# Mutations at the interface of a nanobody and a mycobacterial ANTAR domain-containing protein

## Target and site

The target is an ANTAR domain-containing protein from Mycobacteroides; ANTAR domains are known chiefly as RNA-binding modules. The sequence modelled here may be one domain of the full protein.

Target sequence: MATPAEHLLAMKVLAARPVRDADDALILLQHLNIRTTDAVWEIVGRYFTDTVISDRSRLFVDDILGRAIRV

The site combines helical residues (Thr37, Asp38, Trp41, Glu42, Gly45, Arg46, Asp55 and Arg58) with a loop running from Phe48 to Ile53. It therefore offers a greasy patch around Trp41 and Ile53, bordered by the acidic residues Asp38, Glu42, Asp50 and Asp55.

The binder is a nanobody of 115 residues, numbered sequentially along the chain rather than by an antibody scheme.

Starting binder sequence: QVQLQESGGGLVQPGGSLRLSCAASGSISSLNSVGWYRQPPGKQREWVATIYRHNLKAYADSVKGRFAISRDNAKNTVYLQMNDLKPEDTAVYYCNARRGSRESWGQGTQVTVSS

Predicted structure:
């Protein structure tokens, strides 16, 4: 489970679709017990090395972590 | 706790290039991220670029396509290659490193782009 869930999170973060990906990413963050942006980028980098992060993905991560921590 | 020292700043004409270096006192491979920030004259500090583990990179819109961040783990150094420099790139450039909740800043290096 660890590899598939982490890989899926990385794909959702890079796609960063506000409606479809946000709910899925929040579930994955809670399942994986991820609490910081640095931990998200560590996971993304494992599956998509040498990649440039879009502004959309950066804002997406900040938003879903903000929602996860408040809940 | 890592200590950071920037170098490579200077005076350059518009359209020119500079490479900034950020040398770390310890292993950069264990850091979560190393980033570059800049403070233009009379303005607040703004983010420029960050390199994360696994060479994941992010850039501010104003520098995309002109600046490239990279690292050399063997030398414990992060670089900022700045191409097609413009007068608005004039600023003091600061290196920043994060590991967990800890954050370290360098003292800065001046970049001046002037005809």

CDR2 supplies most of the starting interface, with Asn32 in CDR1 and Arg98 in CDR3 both meeting Asp38. Each trial mutates the reference, meaning the best design so far. A variant replaces the reference only if its predicted binding is stronger; otherwise the next trial returns to the same reference. Structures and outcomes alike are computed, and no experiment has yet tested any of them.

## Trial 1: L56K

It is through L56K that the binder is modified, and its predicted affinity for the target falls sharply. In the reference, Leu56 of CDR2 sits against the target's Trp41, Val44, Thr51 and Ile53. With Lys56 the model finds no placement it can trust, so no new contacts can be read. Presumably a charged side chain is poorly suited to this largely nonpolar pocket.

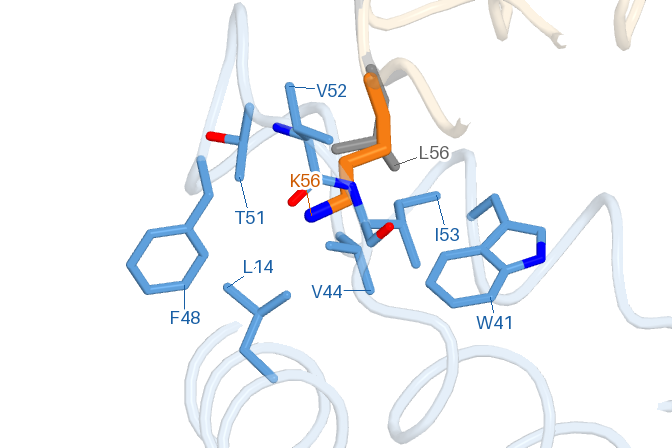
L56K laid onto the reference pose, with the old side chain in gray, the new one in orange and target residues, including Trp41, Val44 and Ile53, in blue. Only one of the repeated predictions is pictured each time, with dashes for its possible hydrogen bonds; the text goes by what most predictions agree on, which may be fewer bonds.

## Trial 2: N32E

Relative to the reference, N32E is predicted to bind about the same. Asn32 of CDR1 rests on the target's Asp38. Glu32 stays there but sets one negative charge near another, and the binder's Arg53 loses its salt bridge with the target's Glu42. Both changes look unfavorable, so the contacts do not explain why the prediction holds level.

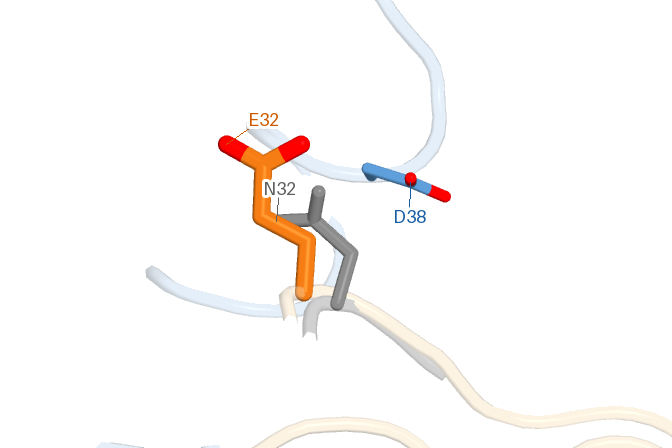
N32E beside Asp38 of the target.

## Trial 3: N32W and Y52F

For the variant carrying N32W and Y52F, we'd expect binding to be far weaker than the reference's. Asn32 touches the target's Asp38, while Tyr52 of CDR2 lies on Trp41 and Ile53. Neither new side chain is placed with confidence. Bulky Trp32 may fit poorly beside an acidic residue, but the two mutations arrive together and this trial cannot divide the blame.

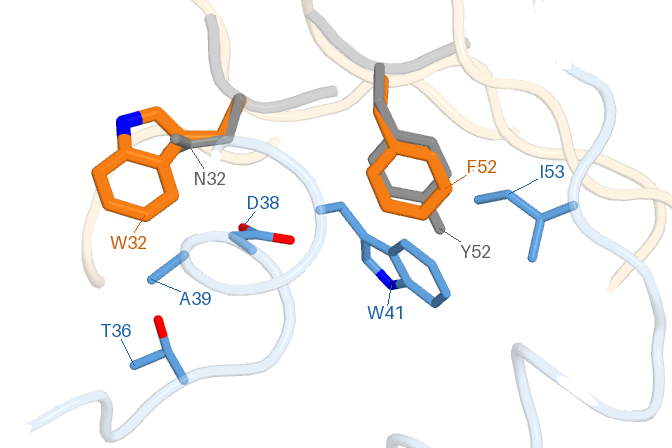
N32W and Y52F near Asp38, Trp41 and Ile53 of the target.

## Trial 4: N55H

As for N55H, the binder is predicted to end up binding about as well as before. Asn55 of CDR2 sits against the target's Asp50, and His55 keeps that contact. Both side chains are polar, which probably lets either one sit beside an acidic residue.

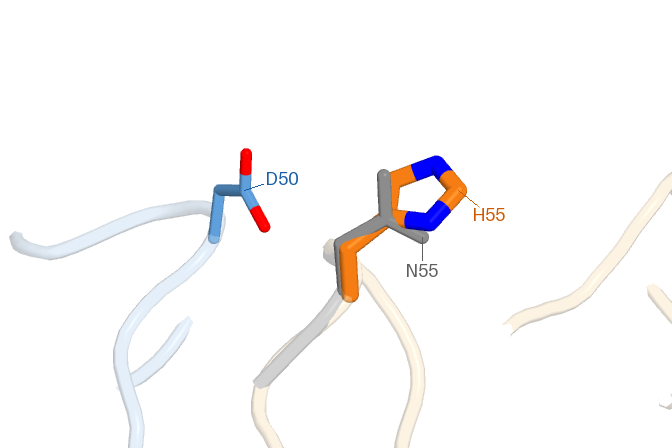
N55H beside Asp50 of the target.

## Trial 5: K57R

Should K57R be adopted, the target will, by prediction, be held more tightly. Residue 57 of CDR2 pairs with the target's Thr51 and Ile53 through backbone hydrogen bonds, and these persist. Lys57 shows no side-chain contact, whereas Arg57 forms a salt bridge with Asp50. That added pairing of opposite charges is a likely source of the gain. K57R becomes the new reference.

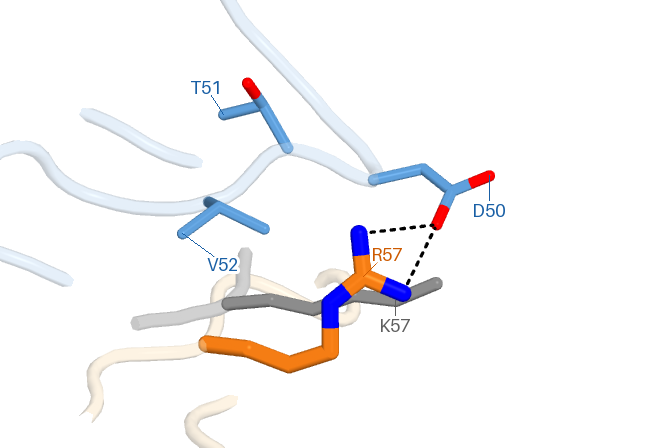
K57R near Asp50, Thr51 and Val52 of the target.

## Trial 6: A58K

It is through A58K that the binder is modified, and its predicted affinity for the target drops steeply. Ala58, in CDR2, lies against the target's Ile53. Lys58 has no reliable modelled position. The likely problem is that a long, charged side chain replaces a small one next to a nonpolar residue.

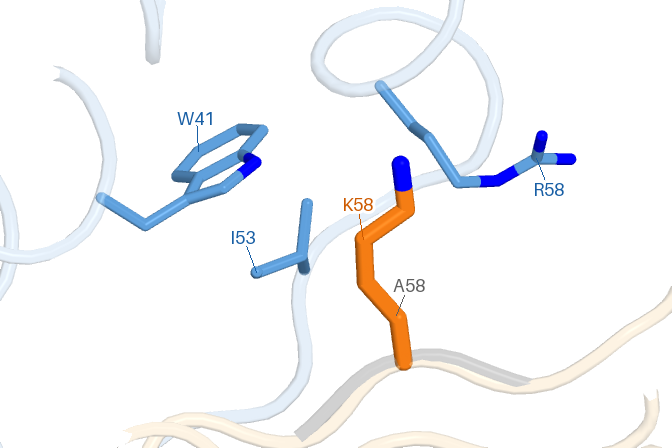
A58K laid onto the reference pose, near Trp41, Ile53 and Arg58 of the target.

## Trial 7: R53Y and R98Y

Relative to the reference, the variant with R53Y and R98Y is predicted to bind much worse. Arg53 of CDR2 rests on the target's Glu42, and Arg98 of CDR3 makes a salt bridge with Asp38. Both mutations remove a positive charge next to an acidic residue, which may be the cause. The model gives neither tyrosine a dependable position, and the pair leaves their separate effects unknown.

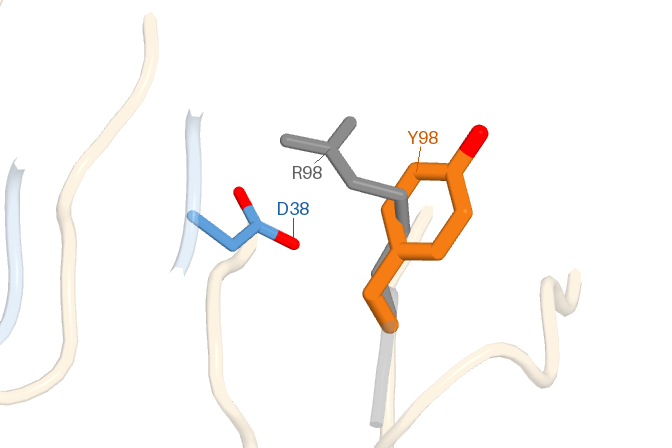
R98Y laid onto the reference pose, beside Asp38 of the target.

## Trial 8: H54K and L56R

For the variant carrying H54K and L56R, we'd expect binding to be far weaker than the reference's. His54 of CDR2 hydrogen-bonds to the target's Glu42, lies against Glu42, Gly45 and Arg46, and shares a backbone hydrogen bond with Asp50. Leu56 fills the pocket formed by Trp41, Val44, Gly45, Thr51 and Ile53. Neither replacement settles convincingly. Arg56 brings charge to that pocket, as Lys56 did, but the share due to H54K cannot be separated here.

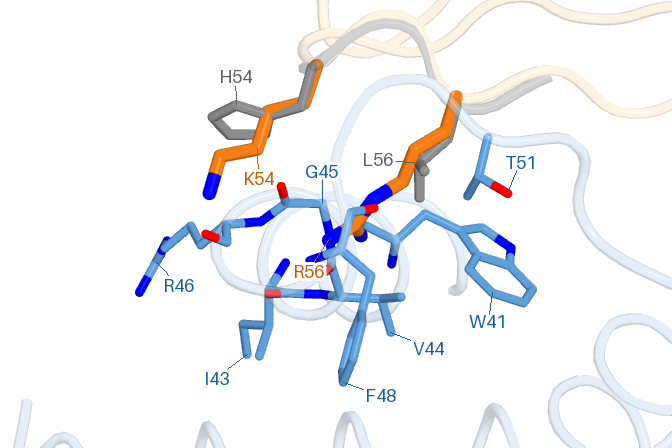
H54K and L56R laid onto the reference pose, near Trp41, Val44, Gly45 and Arg46 of the target.

## Trial 9: R98Y

As for R98Y, the binder is predicted to end up binding far worse. This trial isolates one half of the earlier pair. The salt bridge from Arg98 to the target's Asp38 disappears, and Tyr98 makes only marginal contact with that residue. The loss of charge pairing is a plausible reason, and R98Y alone is enough for a large predicted loss.

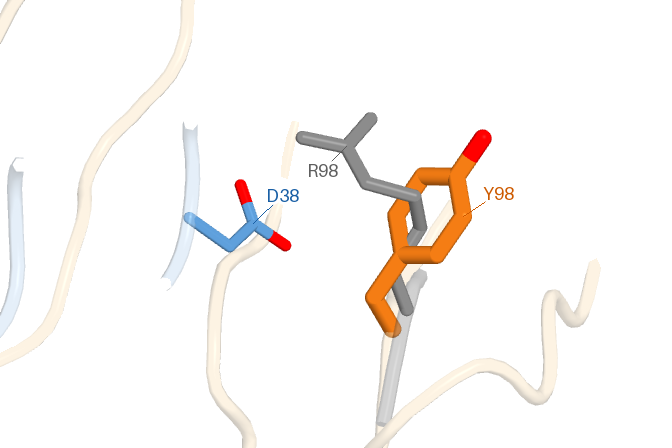
R98Y beside Asp38 of the target.

## Trial 10: R57L

Should R57L be adopted, the target will, by prediction, be held more weakly. Leu57 keeps the backbone hydrogen bonds to the target's Thr51 and Ile53 and gains contact with Val52, but it cannot form the salt bridge to Asp50. Nearby, Asn55 gains a hydrogen bond to Asp50 while Ala58 loses its contact with Ile53. On balance, the missing charge pair probably matters more than the added nonpolar contact.

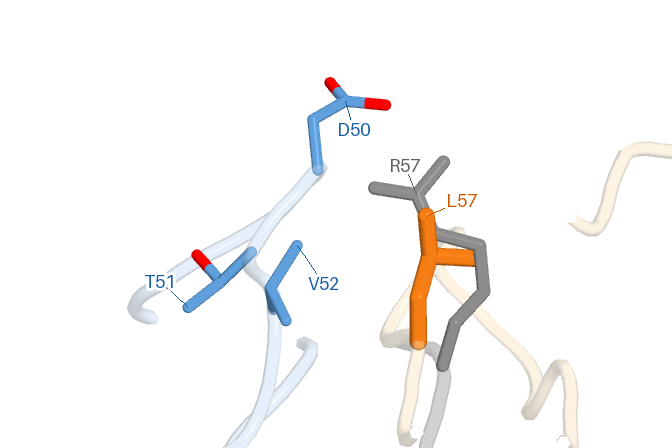
R57L near Asp50, Thr51 and Val52 of the target.

## Trial 11: L56Y

It is through L56Y that the binder is modified, and its predicted affinity for the target falls a long way. The reference's Leu56 touches the target's Trp41, Val44, Gly45, Thr51 and Ile53, whereas Tyr56 has no trustworthy placement. Tyrosine carries no charge, so charge cannot be the only obstacle at this position; the size of the ring may be another.

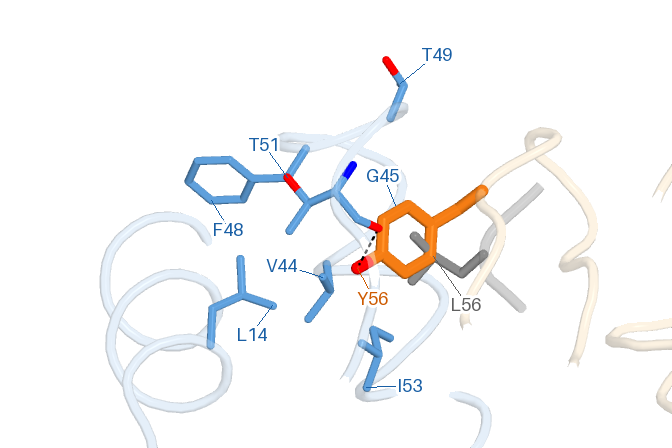
L56Y near Val44, Gly45, Thr51 and Ile53 of the target.

## Trial 12: Y52T

Relative to the reference, Y52T is predicted to bind much worse. Tyr52 lays an aromatic ring against the target's Trp41 and Ile53. Thr52 is much smaller and has no ring, and the model does not place it confidently. Losing that broad surface is the likeliest reason.

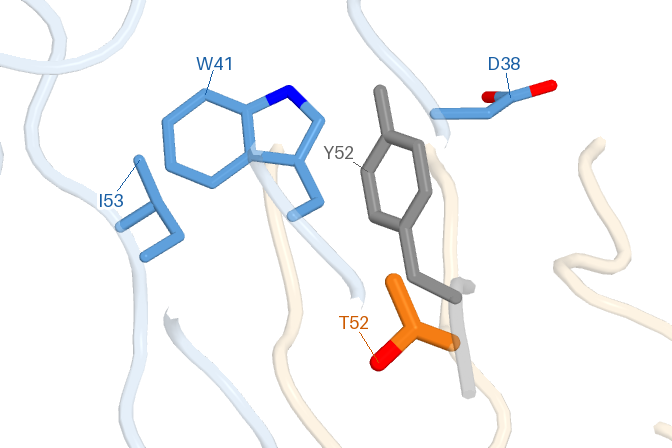
Y52T near Asp38, Trp41 and Ile53 of the target.

## Trial 13: N55F

For the N55F variant, we'd expect binding to be weaker than the reference's. Phe55 still touches the target's Asp50, as Asn55 does, but the neighboring Arg53 loses its contact with Glu42. A nonpolar ring is probably a poor partner for an acidic side chain, in contrast to the polar His55 tried earlier.

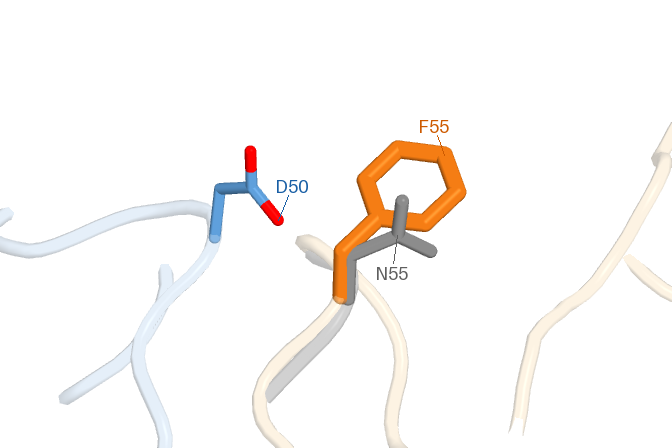
N55F beside Asp50 of the target.

## Trial 14: L56V

As for L56V, the binder's predicted affinity ends up higher than before. Val56 keeps contact with the target's Trp41 and Ile53 but gives up Val44, Gly45 and Thr51. Meanwhile, Asn55 gains a hydrogen bond to Asp50. Valine is smaller than leucine yet still nonpolar, so it may suit the pocket while letting its neighbor engage. L56V joins K57R in the new reference.

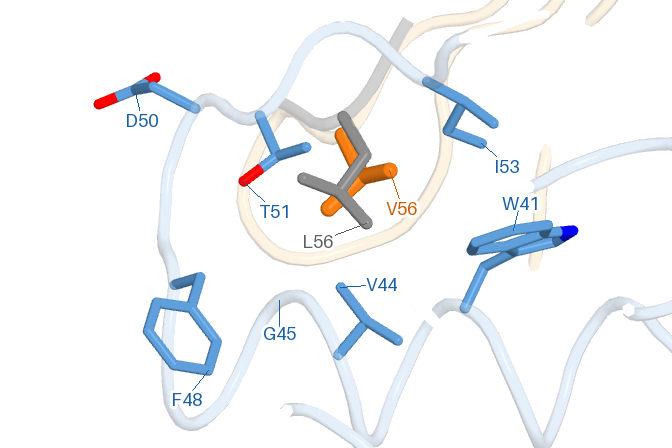
L56V near Trp41, Asp50 and Ile53 of the target.

## Trial 15: A58S

Should A58S be adopted, the target will, by prediction, be held about equally tightly. Ser58 remains against the target's Ile53, just as Ala58 does. Serine is only slightly larger than alanine and carries no charge, which probably explains why it is tolerated where lysine is not.

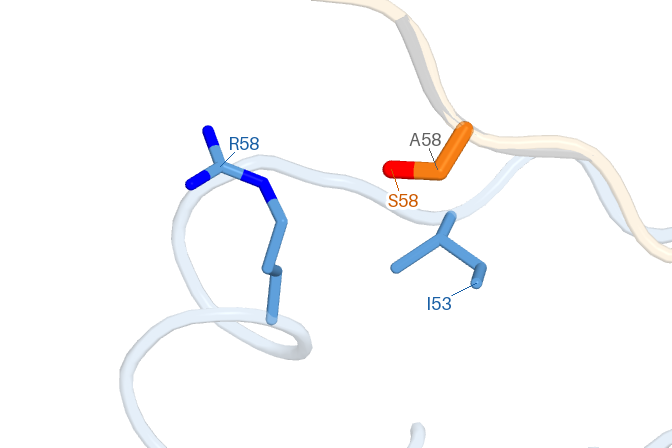
A58S near Ile53 and Arg58 of the target.

## Trial 16: H54N

It is through H54N that the binder is modified, and its predicted affinity for the target falls heavily. Asn54 keeps the backbone hydrogen bond with the target's Asp50, but its side chain now bonds to the backbone of Gly45 and touches Thr49, leaving Glu42 and Arg46. Elsewhere, Tyr52 leaves Ile53 and Trp47 leaves Arg58. The smaller asparagine probably cannot replace histidine's contacts, even though Asn32 and Tyr52 both gain contact with Glu42.

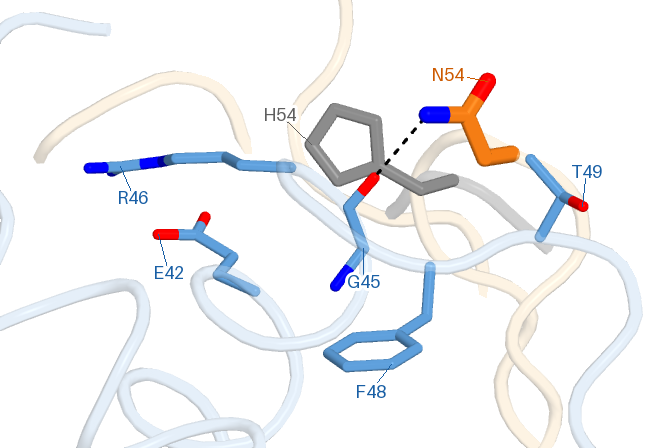
H54N near Glu42, Gly45, Arg46 and Thr49 of the target.

## Trial 17: I28V and R53K

Relative to the reference, the variant with I28V and R53K is predicted to have the higher affinity. Residue 28 of CDR1 has no steady target contact before or after. Lys53 stays against the target's Glu42, as Arg53 does, and keeps the positive charge. Ser33 gains a hydrogen bond to Asp38, which may contribute, but the gain cannot be assigned to either mutation. Both are carried into the reference.

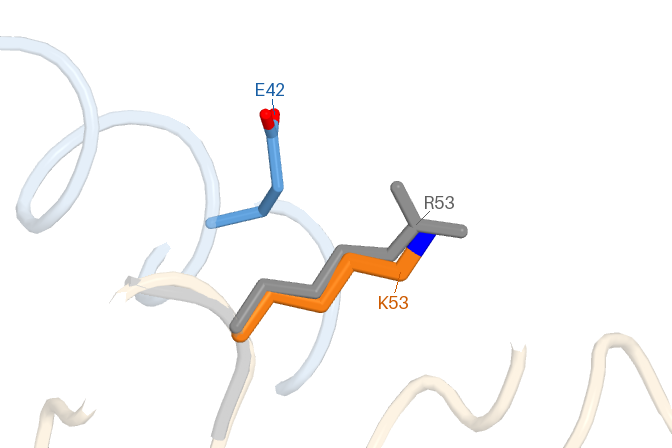
R53K beside Glu42 of the target.

## Final design

The last reference is the best design overall, combining I28V, R53K, L56V and K57R. Its predicted affinity is far higher than the starting binder's, and its modelled interface is confident. In this final model, Arg57 reaches Asp50 through a hydrogen bond to its backbone rather than a salt bridge.

Final binder sequence: QVQLQESGGGLVQPGGSLRLSCAASGSVSSLNSVGWYRQPPGKQREWVATIYKHNVRAYADSVKGRFAISRDNAKNTVYLQMNDLKPEDTAVYYCNARRGSRESWGQGTQVTVSS

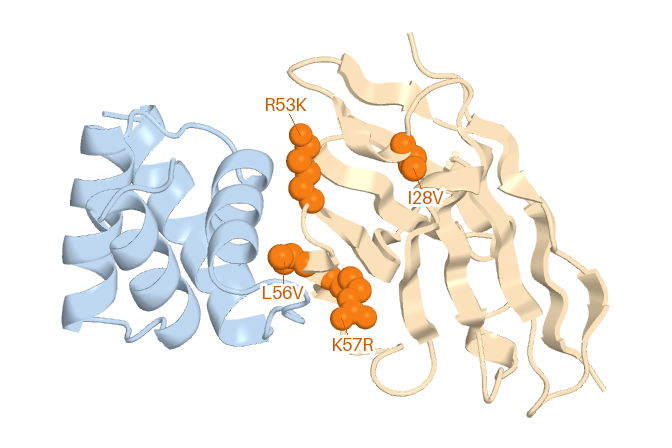
The whole final complex, with the target in pale blue, the binder in pale orange and the side chains that differ from the start as orange spheres.

## What this target wants from a binder

The predictions favor a CDR2 that is nonpolar at its center and polar or positively charged around it. Position 56 wants a compact aliphatic side chain facing Trp41 and Ile53: valine is favored over leucine, while lysine and tyrosine are strongly disfavored. Position 58 wants something small, either alanine or serine, and not lysine. Tyr52 is best kept, since threonine is costly; phenylalanine was tried only alongside N32W and remains unresolved.

Around the acidic residues, arginine is favored at 57, near Asp50, and at 98, near Asp38. Position 55 accepts asparagine or histidine but not phenylalanine. His54 looks hard to replace, as asparagine there is predicted to cost a great deal. A positive side chain at 53 suits Glu42, though lysine's advantage over arginine is unproven because I28V came with it. Position 32 tolerates glutamate for reasons the contacts leave unclear. Above all, the predictions advise against placing charge or bulk in the pocket by Trp41 and Ile53, and against removing the positive charges that face the acidic rim.